Side-chain preferences of a minibinder against a DUF6455 protein

The starting design is a 63-residue minibinder that lays two helices and their flanking loops against a DUF6455 domain-containing protein from Rhodobacterales. All structures and binding effects described here are computed, and none is measured.

Target sequence, possibly one domain of the protein: MIGYVEAPRAWSLTRGMARVAGVNLPDAVLEGWLTRAELAEMVDRCQTCTASDACTGWLSHSGRSTVLPAFCRNKTEIEALAS

Starting design: RRKKPIVYSPEVRAALKMATEIEKRIDEIFGYSYGNPEVQERLEKLANYTYKIIMKYEDEDDQ

Predicted starting complex, target first:
């Protein structure tokens, strides 16, 4: 299982941020907008992110938003998938 | 914005379809359960399976 690392918290944050932007990450991969390698890179950014407390707090108060917070290292890529 | 030219095996495609539907269901339920930590914890456990499912057979993409 090369390239796969269990990252349940990082995945939760990545998926949650995408959900707020209206992005279904599995669908983006299925439809070819995102490779599985690119998805793993997004999750890894969350794994190594130092803003996870701010992220968790923001996600707990958010419903839907077309603009993600500036602290998010996946902001640009997620917003591109939503556009 | 452009799609990537990836051909998934039948097994990977089925896994991606399953993960897609699970995520759609999680999004729907999450909207009804906001502020209920027990429901949200169960949804998080389900969501952890979607990542595992998506990444299963990742090394087969090169074949």
């Amino acid at each position: 299982m090369i390239g796969y690392v269990e990252a349940p918290r990082a995945w939760s944050l990545t998926r949650g941020m995408a959900r707020v932007a209206g992005v279904n990450l599995p669908d983006a991969v299925l439809e070819g907008w995102l490779t599985r390698a690119e998805l793993a890179e997004m999750v890894d950014r969350c794994q190594t992110c130092t803003a996870s407390d701010a992220c968790t707090g923001w996600l707990s108060h958010s419903g839907r938003s077309t603009v993600l917070p500036a602290f998010c290292r996946n902001k640009t890529e997620i917003e591109a998938l939503a556009s | 914005r452009r799609k990537k030219p990836i051909v998934y095996s039948p097994e990977v495609r089925a896994a991606l379809k399953m993960a897609t539907e699970i995520e759609k269901r999680i999004d729907e339920i999450f909207g009804y359960s906001y502020g209920n930590p027990e429901v949200q914890e169960r949804l998080e456990k389900l969501a952890n399976y979607t990542y595992k499912i998506i990444m299963k057979y990742e090394d087969e993409d090169d074949q």

The binder's opening loop follows target residues Val29 to Thr35. Its first helix covers target Pro26 and Leu30 and pairs acidic side chains with target Arg15 and Arg64. Its second helix rests against target Tyr4, Trp11 and Leu39, and its tail meets target Arg36. All substitutions are in the binder, and each variant is compared with the working design, the best so far.

1. Thr20Tyr replaces a threonine hydrogen-bonded to target Asn24 and Asp27, and Asp61Tyr an aspartate paired with target Arg36. Swap in both and the design ends up a far weaker predicted binder. No reliable pose emerges, so crowding at position 20 and loss of the salt bridge are only possible causes.

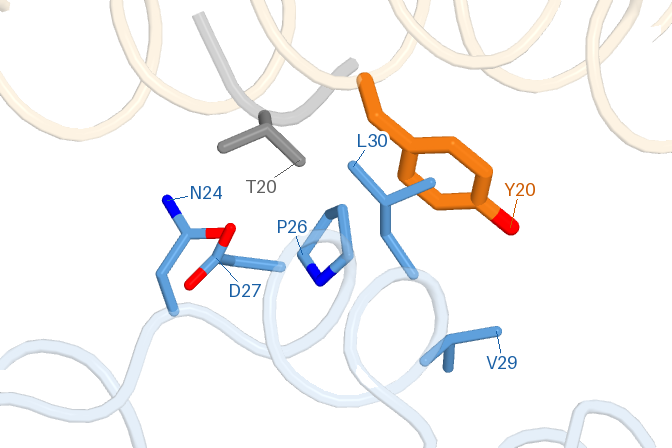
Thr20Tyr, with the old side chain gray, the new one orange, and target residues including Asn24, Pro26 and Asp27 blue. These views use one predicted model apiece and draw its polar contacts as dashes; only those that persist from model to model count as bonds in the text.

2. Tyr8Leu replaces a ring lying on target Val29 and Leu30, and Lys52Tyr a lysine grazing target Tyr4. Modeling suggests that the binder roughly retains its affinity, and neither is kept. Leu8 holds only target Leu30, while Tyr52 reaches target Val5, perhaps in compensation.

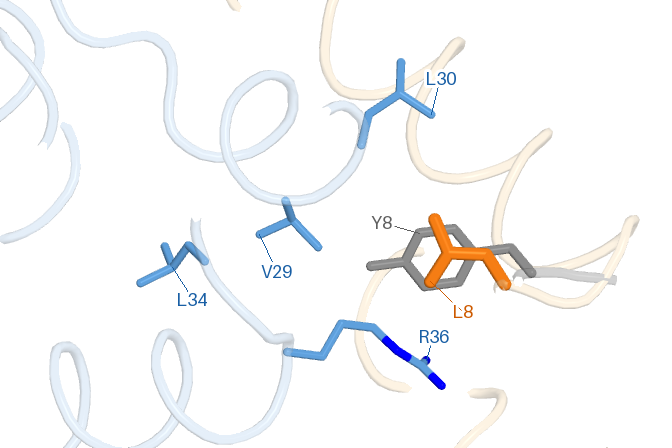
Tyr8Leu beside target Val29 and Leu30.

3. Arg1Glu alters a contact with target Trp33 and Ser83, and Ala47Val one with target Trp11 and Arg15. As for this pair, the binder is predicted to bind about as well as before. Val47 fits against target Trp11, Ser12 and Arg15, but a looser opening loop may cancel any benefit.

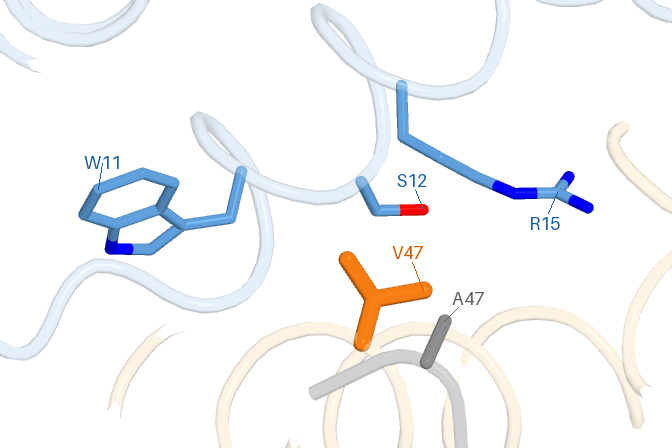
Ala47Val with target Trp11, Ser12 and Arg15.

4. Asp27Tyr replaces an acid contacting target Arg19 and Arg64, and Tyr51Ile a ring seated among target Tyr4, Trp11, Leu39 and Val43. For this variant, the modeled interface binds far worse. The binder cannot be placed with confidence, and the loss of charge pairing, aromatic packing or both could be responsible.

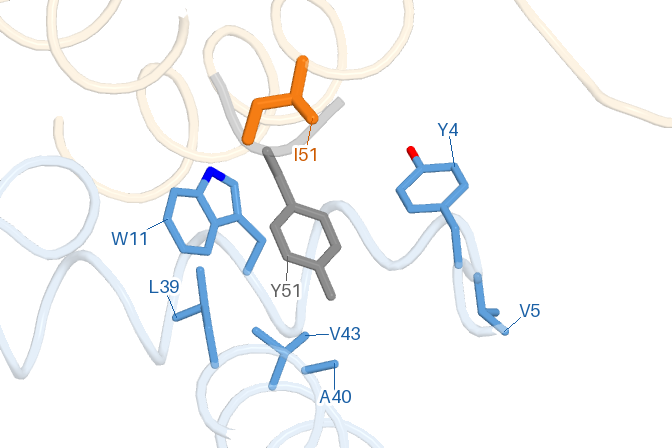
Tyr51Ile, overlaid on the earlier pose, among target Tyr4, Trp11, Leu39 and Val43.

5. A change is made to the binder where it touches target Pro8: Asn48Met. The predicted outcome for binding is essentially no change, and the starting design stays. Methionine also reaches target Ala7, apparently too small an addition to matter.

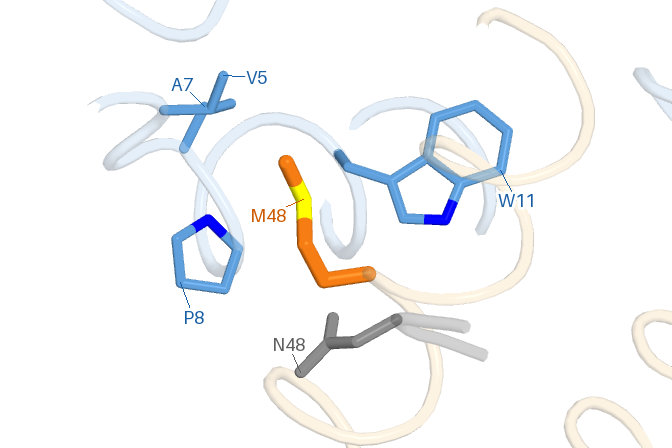
Asn48Met near target Ala7 and Pro8.

6. Asn48Phe changes the same neighbor of target Pro8, while Glu58Pro replaces a tail residue skimming target Tyr4, Arg36 and Ala37. In this variant, predicted recognition of the target is improved, and both substitutions enter the working design. Phe48 nestles among target Tyr4, Glu6, Ala7, Pro8 and Trp11, and the Pro58 backbone hydrogen-bonds to target Arg36. The ring may fill this site better than methionine, and proline may steady the tail, but their effects cannot be separated.

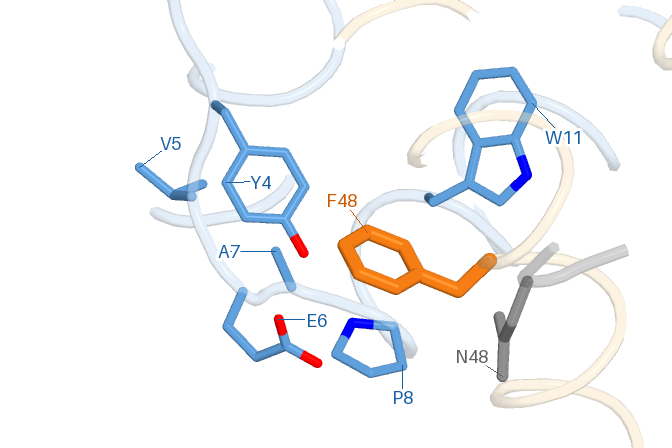
Asn48Phe among target Tyr4, Glu6, Ala7, Pro8 and Trp11.

7. Met55Trp enlarges a second-helix residue touching target Tyr4, Arg36, Leu39 and Ala40. Swap it in and the design ends up a stronger predicted binder, so it is carried forward. Trp55 gains target Gly3 and leaves target Leu39, which binder Ile54 now touches again. The broad indole plausibly covers this surface more fully.

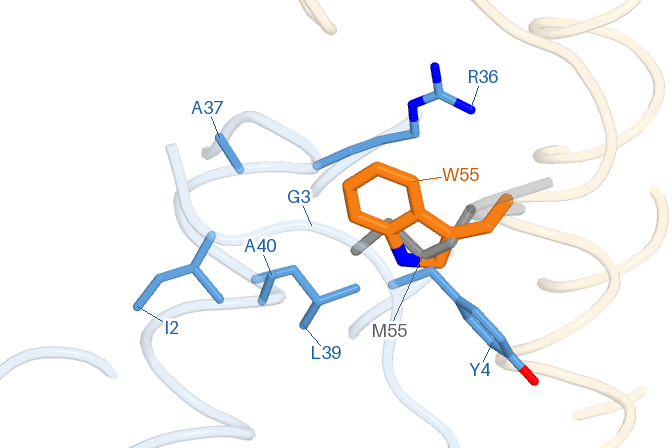
Met55Trp with target Gly3, Tyr4, Arg36 and Ala40.

8. Gly31Pro changes a first-helix residue with no lasting target contact, and Asp59Glu one that brushes target Arg36. Modeling suggests that the binder gains affinity, and both are adopted. Neither new residue engages the target more closely, but binder Ile26 and Asp27 now meet target Arg15, and binder Phe30 meets target Ser12. The benefit may therefore be indirect, through a shift of the helix.

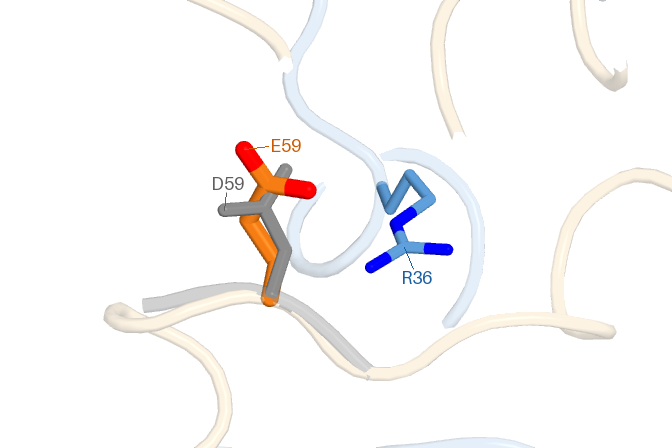
Asp59Glu beside target Arg36.

9. Tyr8Trp enlarges the ring on target Val29 and Leu30, and Lys24Leu replaces a lysine just reaching target Asn24. As for these substitutions, the binder ends up binding worse in the model. Trp8 moves its hydrogen bond from the backbone of target Val29 to that of Leu30. Farther away, binder Asp27 loses salt bridges to target Arg19 and Arg64, which may explain the decline.

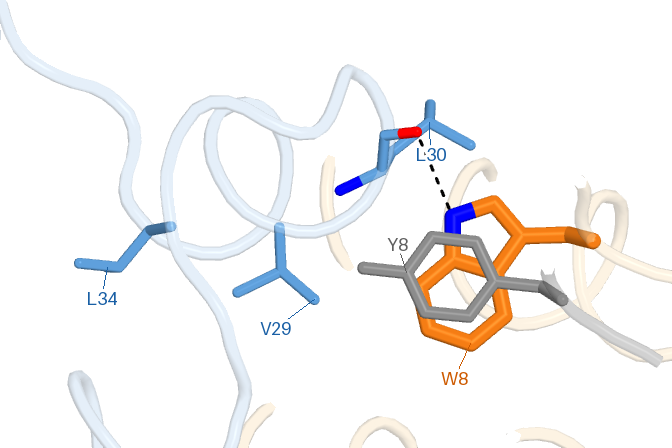
Tyr8Trp against target Val29, Leu30 and Leu34.

10. Phe30Glu replaces a ring resting on target Ser12, and Lys56Glu a lysine without a regular target partner. For this variant, the computed interface binds much the same, and the working design stands. Glu30 forms salt bridges with target Arg15 and Arg19, possibly offset by lost packing in the opening loop, while Glu56 only skims target Arg36.

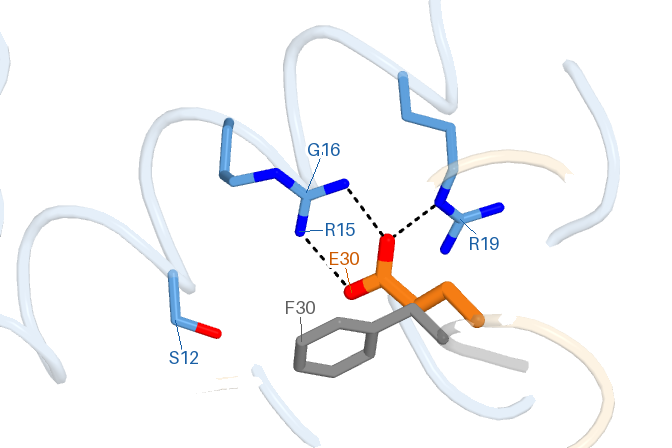
Phe30Glu near target Ser12, Arg15 and Arg19.

11. Two changes are made to the binder: Glu23Ser, at an acid paired with target Arg15 and Arg19, and Trp55Met, at the ring covering target Gly3, Tyr4, Arg36 and Ala40. The predicted outcome is no clear change, and neither is retained. Ser23 touches only target Pro26, while Met55 meets target Ile2, Arg36, Leu39 and Ala40. The contacts do not explain why undoing the earlier tryptophan gain costs so little here.

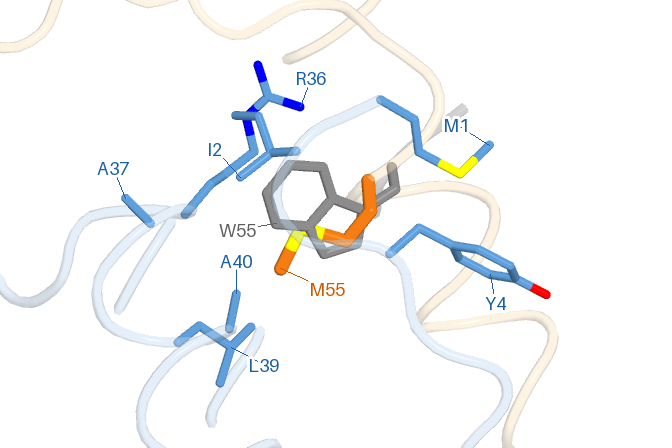
Trp55Met among target Ile2, Tyr4, Arg36, Leu39 and Ala40.

12. Glu23Ser again removes the partner of target Arg15 and Arg19, now alongside Tyr57His, where the backbone bonds to target Arg36. In this variant, predicted recognition about equals that of the working design. His57 preserves the backbone bond, and Ser23 again keeps only target Pro26, suggesting that the Glu23 salt bridges are dispensable.

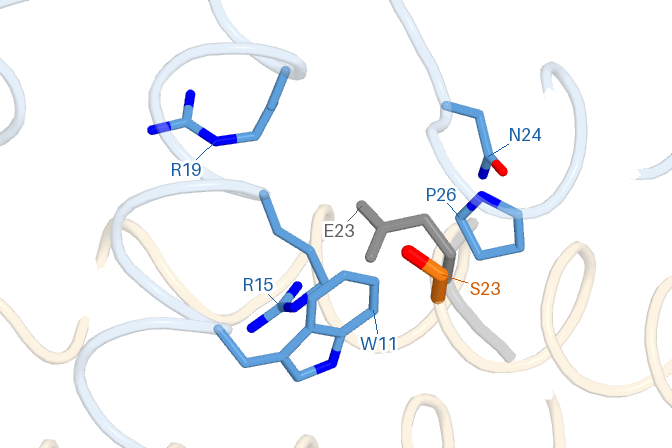
Glu23Ser with target Arg15, Arg19, Asn24 and Pro26.

13. Asp62Glu lengthens a tail acid paired with target Arg36. Swap it in and the binder is expected to bind much like the working design. The salt bridge persists with some added packing, so either acid seems to serve.

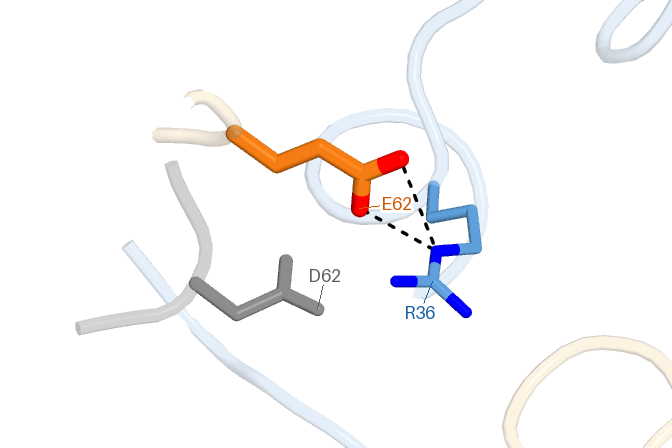
Asp62Glu beside target Arg36, with the old binder overlaid on the new pose.

14. Lys4Asn replaces a lysine that shares a backbone hydrogen bond with target Gly32, lies on Thr35 and pairs with Glu38. Glu44His replaces an acid against target Arg9 and Ser12. Modeling suggests that the binder loses much of its affinity. Asn4 merely grazes target Gly32, His44 hydrogen-bonds to target Ser12, and binder Ile26 and Asp27 lose contacts with target Arg15. Release of the opening loop may contribute, as may removing an acid near target Arg9.

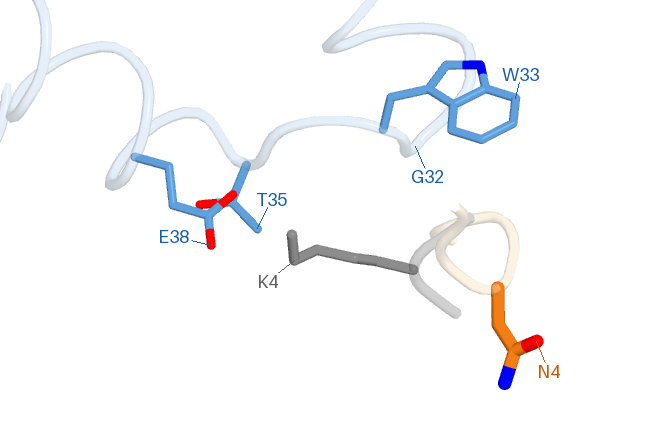
Lys4Asn near target Gly32, Thr35 and Glu38.

15. Tyr8Ile removes the ring on target Val29 and Leu30, and Phe48Trp enlarges the one between target Tyr4, Pro8 and Trp11. As for this combination, the binder is predicted to bind worse. Ile8 makes no persistent contact, and both Trp48 and binder Tyr51 lose target Tyr4. Isoleucine may lack the reach, or tryptophan may be too bulky.

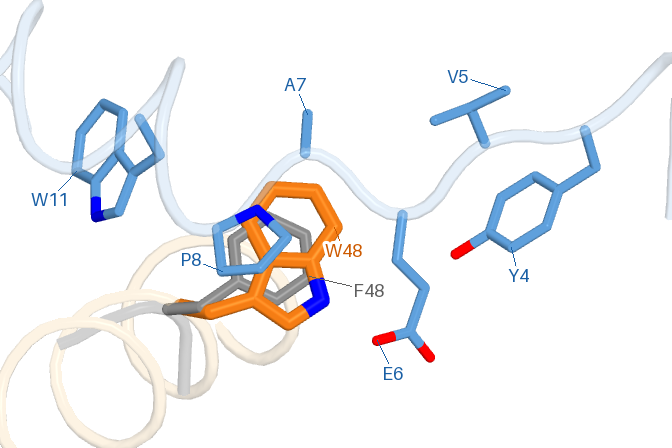
Phe48Trp among target Tyr4, Ala7, Pro8 and Trp11.

16. Lys4His changes the residue holding target Gly32, Thr35 and Glu38, and Thr20Val the one bonded to target Asn24 and Asp27. For this variant, the modeled interface binds about the same, and neither is adopted. Unlike asparagine, His4 keeps the backbone bond to target Gly32 and hydrogen-bonds to Glu38. Val20 loses the hydrogen bond to target Asp27 but rests against it and Pro26, probably fitting because it matches threonine in size.

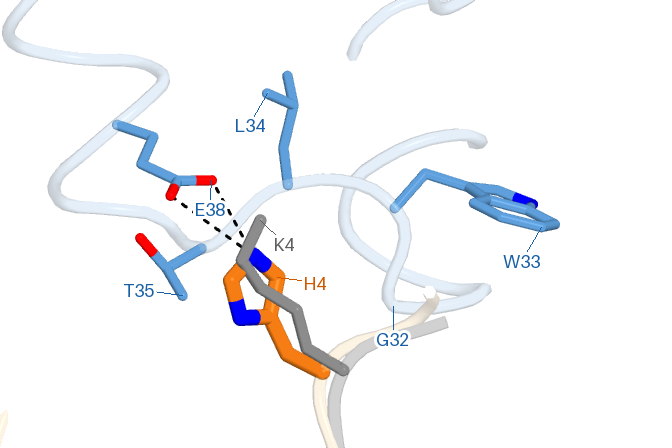
Lys4His with target Gly32, Leu34, Thr35 and Glu38.

The best design overall is variant 8, carrying Gly31Pro, Asn48Phe, Met55Trp, Glu58Pro and Asp59Glu. It is predicted to bind far better than the starting design, with a confidently modeled interface.

Final design: RRKKPIVYSPEVRAALKMATEIEKRIDEIFPYSYGNPEVQERLEKLAFYTYKIIWKYPEEDDQ

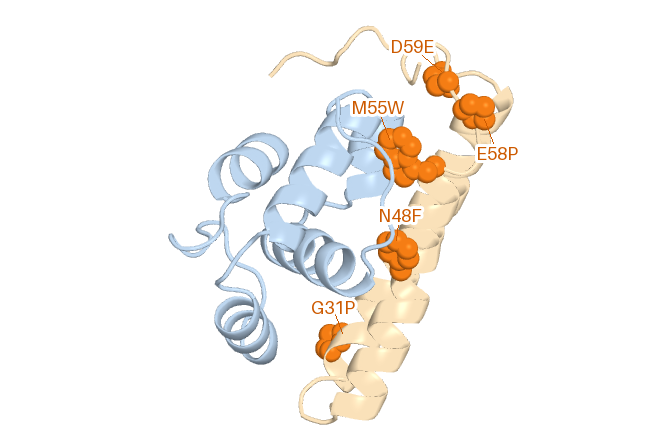
The final complex, with the target pale blue, the binder pale orange and side chains that differ from the start as orange spheres.

The predictions favor an aromatic face on the binder's second helix: Phe48 beside target Pro8 and Trp11, Tyr51 between target Trp11 and Leu39, and Trp55 over target Tyr4 and Arg36. Only Trp55 shows a gain in isolation, and methionine serves about as well when paired with Ser23. They also favor acids facing target arginines, with binder Asp27 at Arg15, Arg19 and Arg64, and either acid at binder position 62 beside Arg36. Prolines at binder positions 31 and 58 accompany predicted gains.

Elsewhere on the binder, the models accept lysine or histidine at position 4, tyrosine or leucine at 8, and a compact threonine or valine at 20. They disfavor Thr20Tyr with Asp61Tyr, Asp27Tyr with Tyr51Ile, and Lys4Asn with Glu44His most strongly, followed by Tyr8Trp with Lys24Leu and Tyr8Ile with Phe48Trp. Each warning applies to the pair, since neither member is tested alone.